The binder covers a surface made mostly of loops, with a few adjoining strand residues, on an HK97 gp10 family phage protein from Microbacteriaceae. Exposed aromatic and aliphatic side chains lie there among charged ones.

Target sequence: MATIDDKVNALNFTAQTTKTAEQIAQLLSDAAEIGAAVGGKIAITQAGPGAYRGSVKNFVRVEHAQFTVKLSEAAGGSGHDVRFTVDDYLRTRDTVAFIPVSPWSAPAYKPLRAFAERLQSGL

Starting sequence of the 91-residue minibinder: SIARRLRALYAREYGRITNPEFRMAFHDMVRDALDLLDIKLNGDSEKDRRRAAKMYRALSSSLDDMMKKHGADYRNIIDELRRLLELVKAQ

The two are predicted to dock like this:
């Protein structure tokens, strides 16, 4: 059975796209809305040229995950290589009536998966 | 135990909270305090321990905000949450 760490690691990807940096920035915003609809809040900030930092938080501002999206120019000068990386995440257990009942899981997994799938599919 | 006290607080108060914003914050606060306790007692990685410290600071800051915004109506609940969160931190 895949552990939560294996599942989160499997979300990481690289891809090539013909999209411009502006088109990719809009796609990141769209993906953040899709991921947030699954649970929590996703914030994207630009940390530098072609570098975006994301966070997944709950209503009381506990950060459940951090991720990075990096853009670099594609070989041949047309479009971009895009790297999505989950940098950090909180491990918790699922509960029944607030009693832990499962192996370790991650509250950010489903929002991150939804974000990553939307991002990857839109590139 | 601290965990039973958090669950008892939730069971006693959640259904009686009428302000929807405070009820959501109360739910997340209790859930996250219990998660923090579980990580401190049962976490098996140094990353989990570092995340626990960061998590405590976020929860403590959120309790301060809850007191500013909701203290007039919910002070007793927020005070009990603070007491229990400090016990969780001490674990």

Binder helix 2 runs from target N58, F59, V60 and V62 across to T92, R93, F98 and W104. Helix 3 meets target V60 through E63 and D88 through R91, while helix 1 touches target F98 and I99. All structures and binding outcomes described here are computed, and none has been measured.

## Mutant I39A

I39A, in helix 2, is predicted to impair binding relative to the starting design. The isoleucine rests against target W104, whereas the alanine mutant cannot be placed reliably on the target. A methyl group probably offers too little nonpolar surface to the indole ring.

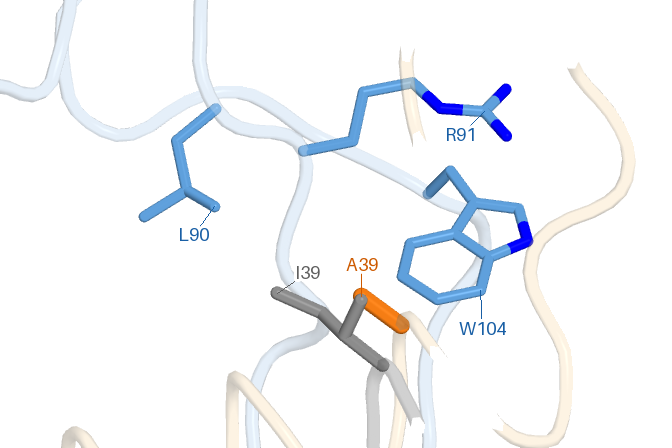
I39A, with the old side chain in gray, the new one in orange, and target L90, R91 and W104 in blue. Throughout, dashed lines are the polar contacts of just the one model drawn; the description keeps to bonds found in a majority of the models.

## Mutant I39E

I39E also comes out behind the starting design in the prediction, and its binding geometry is uncertain. Glutamate is longer than alanine but brings a charge beside target W104. Together, the two changes suggest that this position needs hydrophobic bulk.

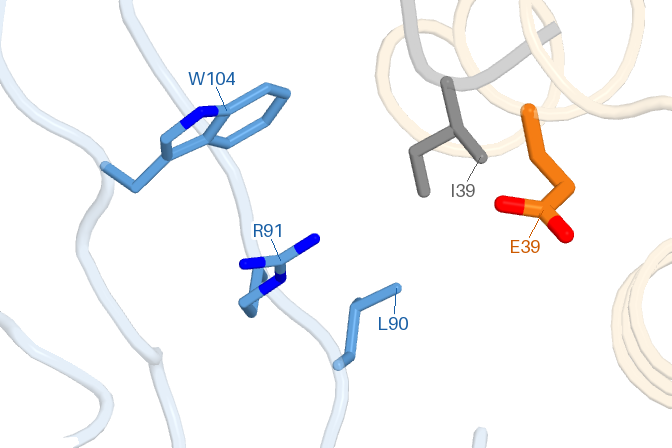
I39E beside target L90, R91 and W104.

## Mutant K54R

With K54R in helix 3, predicted affinity is essentially unchanged. Lysine forms a salt bridge with target E63, while arginine pairs with target D88, and binder E21 leaves target F59. One ion pair appears to substitute for another, and the starting design remains the running best.

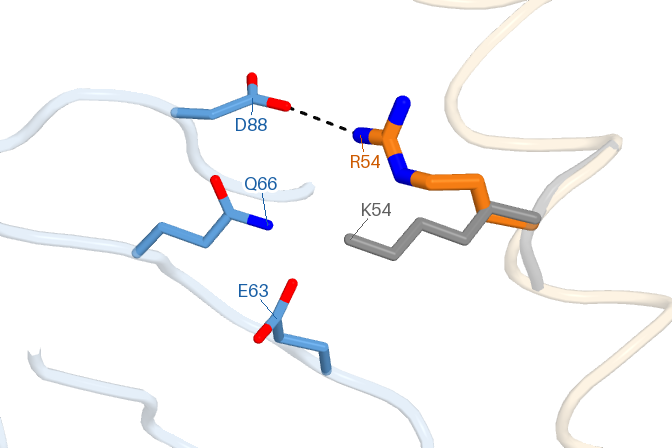
K54R with target E63, Q66 and D88.

## Mutant S62V

S62V, in helix 3, comes out level in the prediction and is not kept. Valine still touches target V60 but lacks serine's hydrogen bond to that residue's backbone. Elsewhere, binder D38 gains contact with target P100, while some packing on target V60 and V62 is lost. Valine's nonpolar surface may offset these losses.

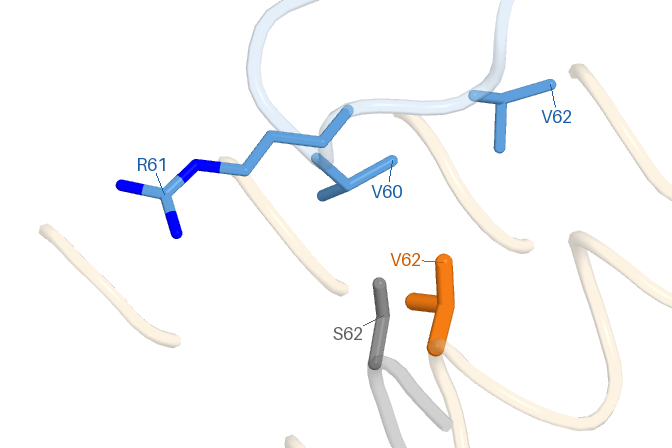
S62V with target V60, R61 and V62.

## Mutant R7F

R7F, in helix 1, makes little difference to predicted binding and is set aside. Arginine lies against target F98 and I99, but phenylalanine finds no lasting partner. Other contacts rearrange, perhaps in compensation: binder L41 replaces Y10 on target F98, and binder R31 pairs with target D94.

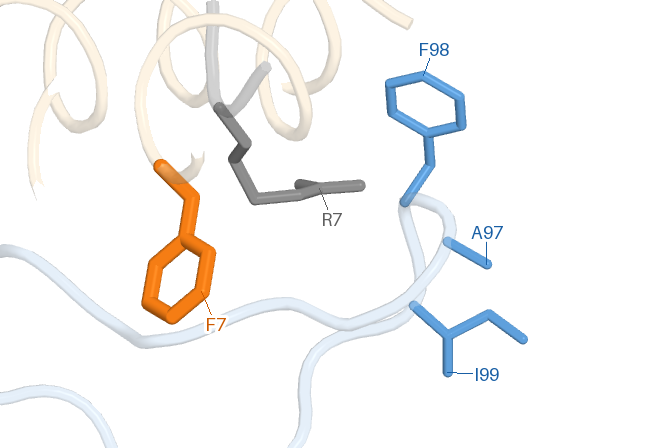
R7F near target A97, F98 and I99.

## Mutant M29V

M29V, in helix 2, is predicted to improve binding and becomes the running best. Both side chains touch target V60, so the contacts alone do not explain the gain. The shorter, less flexible valine may fit that surface at a lower entropic cost.

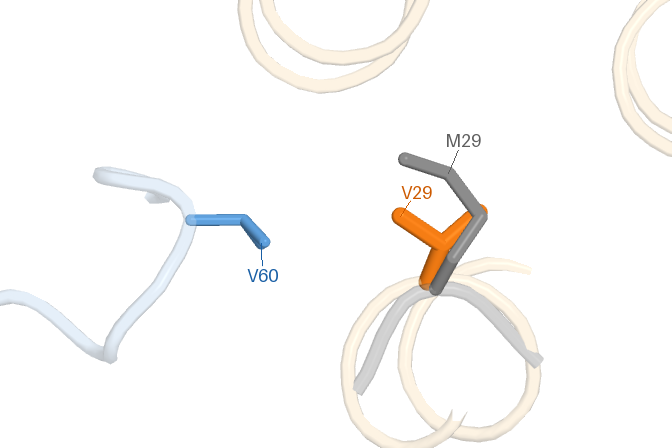
M29V next to target V60.

## Mutant D38E

Adding D38E in helix 2 is predicted to destabilize the complex severely. In the running best, aspartate forms a salt bridge with target R93 and touches target P100; with glutamate, no dependable arrangement emerges. Since the charge is preserved, the extra length is the likelier cause.

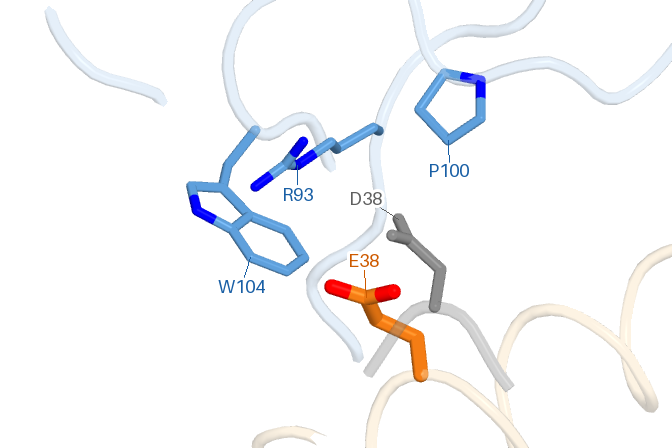
D38E with target R93, P100 and W104.

## Mutant A58K

Predicted affinity decreases sharply with A58K in helix 3. Alanine sits against target V62, and the lysine mutant has no well-defined placement. A long, charged side chain probably cannot be accommodated where the helix approaches this loop.

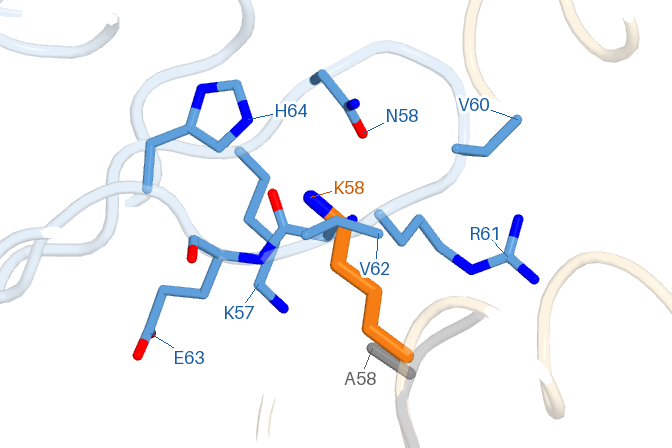
A58K laid onto the earlier design's pose, with target K57, N58 and V60 through H64.

## Mutant D48Y

D48Y, in helix 3, comes out behind the running best in the prediction. It removes the carboxylate that pairs with target R91 and leaves the binder's position in doubt. A neutral aromatic ring seems a poor replacement for that charge pairing.

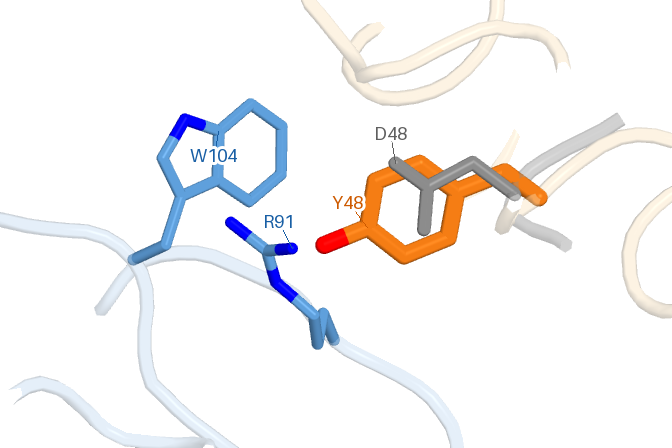
D48Y near target R91 and W104.

## Mutant D32S

D32S, in helix 2, is predicted to stabilize the complex greatly, making M29V+D32S the running best. Like aspartate, serine hydrogen-bonds to target N58 and touches target V62, but the binder shifts. Binder K54 now packs against target E63 and binder S62 bonds to target R61, while helix 1 lets go of target F98 and I99. A small, neutral side chain may let the helices settle on the loop without the cost of burying a charge.

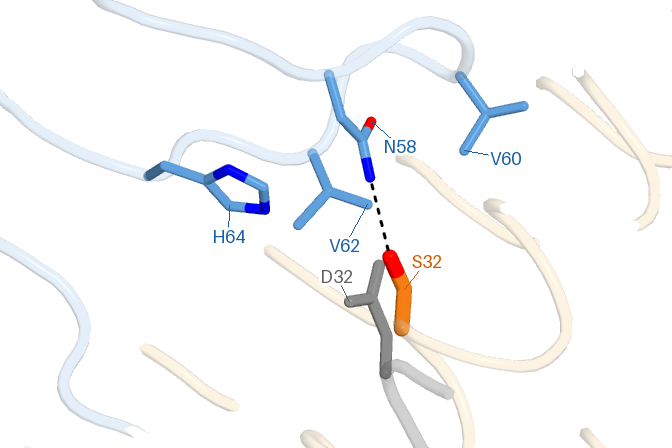
D32S among target N58, V60, V62 and H64.

## Mutant M55L

M55L, in helix 3, falls far behind the running best in the prediction. Leucine keeps methionine's contact with target V62 and adds target L90, yet the binder moves: helix 1 returns to target F98 and I99, and binder S62 loses its bond to target R61. This partly reverses the contact changes seen with D32S, suggesting that branched leucine disturbs a fit that flexible methionine allows.

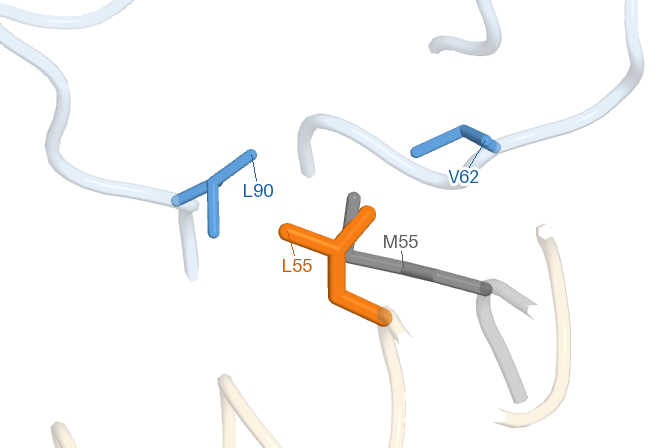
M55L with target V62 and L90.

## Mutant D38V

Predicted affinity increases with D38V, and M29V+D32S+D38V is carried forward. By this stage the aspartate has no stable partner on the target, whereas valine packs against W104. Binder R7 gains a hydrogen bond to the target T95 backbone, binder D35 bonds to target T92, and binder I39 reaches target L90. A compact nonpolar group seems to suit this spot better than an acid, although D38E was tested before the binder shifted.

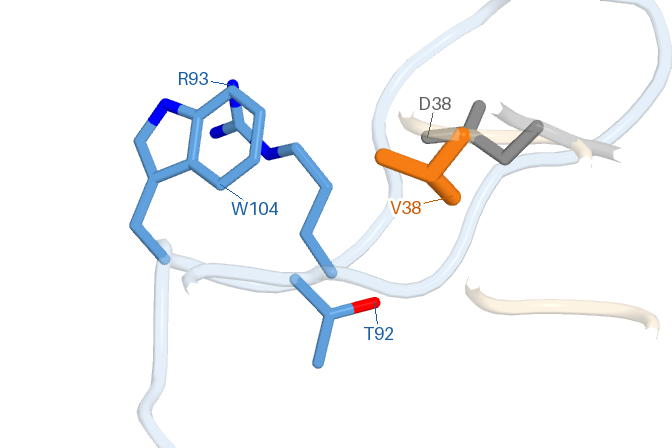
D38V with target T92, R93 and W104.

## Mutant R7E

R7E leaves predicted binding about where it was, so arginine stays. The hydrogen bond to the target T95 backbone disappears, and glutamate only grazes that residue. As both an aromatic ring and a reversed charge are tolerated, this position probably contributes little.

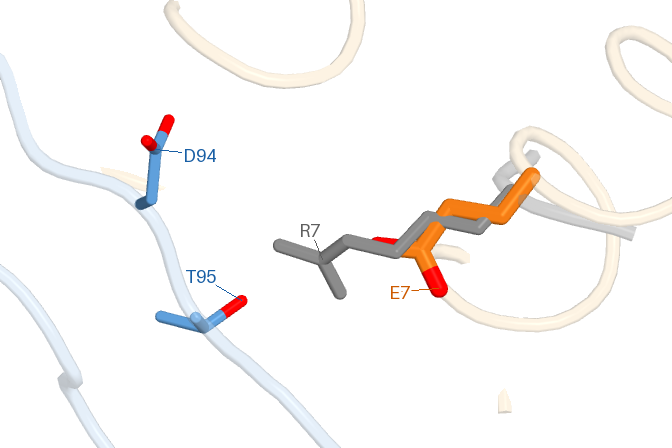
R7E near target D94 and T95.

## Mutant R51E

R51E, in helix 3, is predicted to impair binding strongly. The salt bridge to target D88 gives way to glancing contact with target E63 and L90, and binder D35 also loses touch with L90. The new carboxylate is likely repelled by target D88 and E63.

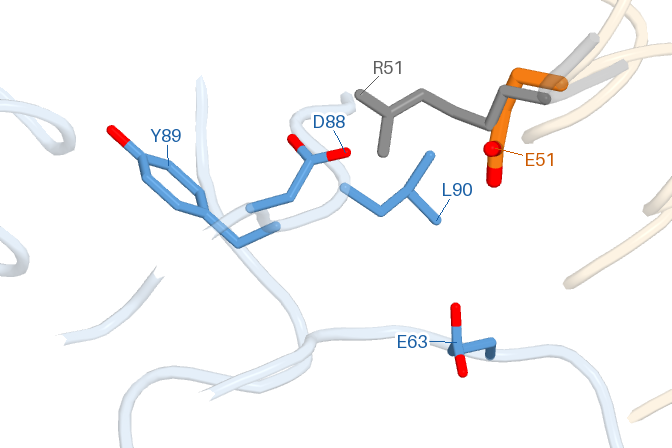
R51E with target E63, D88, Y89 and L90.

## Mutant L59Y

L59Y, also in helix 3, causes a large decrease in predicted affinity. Tyrosine contacts target V62 as leucine does, but binder S62 no longer bonds to target R61. The bulkier ring may push the helix away from the loop.

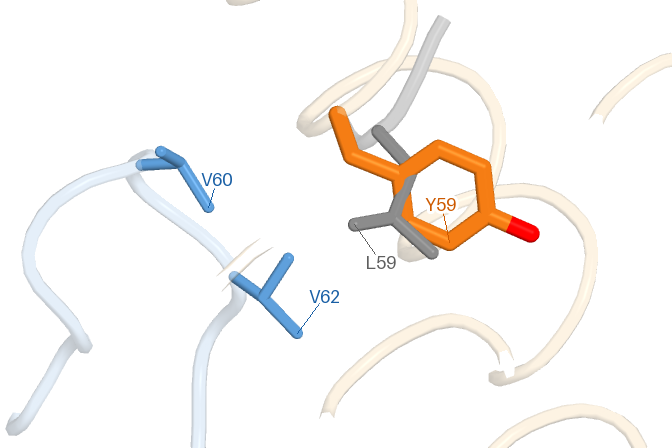
L59Y beside target V60 and V62.

## Mutant S62D

The complex is predicted to be much less stable with S62D. Serine hydrogen-bonds to target R61 and the V60 backbone, while the aspartate mutant yields no trustworthy binding geometry. Despite the nearby arginine, a charge so close to target V60 is probably costly to desolvate.

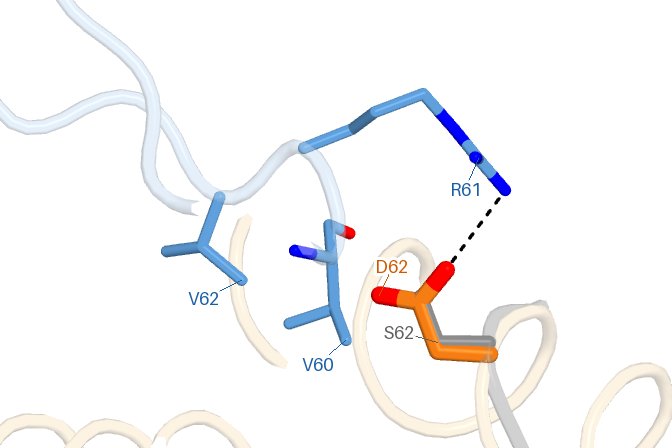
S62D with target V60, R61 and V62.

## Mutant S62Q

S62Q is predicted to impair binding, though less than S62D. Glutamine still touches target V60 and bonds to R61, but the backbone hydrogen bond is gone. Binder S61 also loses target R61, and binder E21 loses target F59. Because valine was tolerated earlier without the backbone bond, glutamine's length may be the problem.

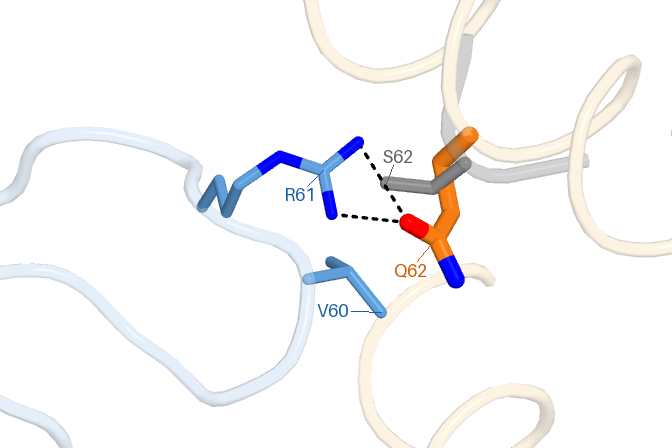
S62Q beside target V60 and R61.

## The resulting design and the target's preferences

The best design overall is M29V+D32S+D38V. It comes out far ahead of the starting design in the prediction, and its interface is modelled with confidence.

Final sequence: SIARRLRALYAREYGRITNPEFRMAFHDVVRSALDLLVIKLNGDSEKDRRRAAKMYRALSSSLDDMMKKHGADYRNIIDELRRLLELVKAQ

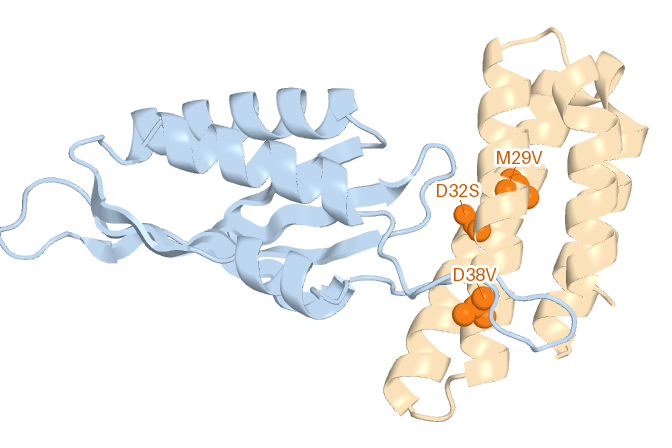
The final complex, with the target in pale blue, the binder in pale orange and the side chains changed by M29V+D32S+D38V as orange spheres.

The predictions favor a close fit of helices 2 and 3 around target N58 through E63. On the binder, this means compact valine at 29, a small neutral hydrogen-bonding residue at 32, alanine at 58 and a small uncharged residue at 62, with methionine retained at 55 and leucine at 59. Added bulk or charge at the positions tested here is disfavored, and even leucine for methionine at 55 is costly.

Near target W104 and L90, the predictions favor branched hydrophobic side chains at binder 38 and 39; acids at either position, or alanine at 39, fare worse. They also favor complementary charges, with binder R51 facing target D88 and aspartate kept at binder 48, which pairs with target R91 in the earlier designs. Binder 54 accepts lysine or arginine, and binder 7 tolerates very different side chains.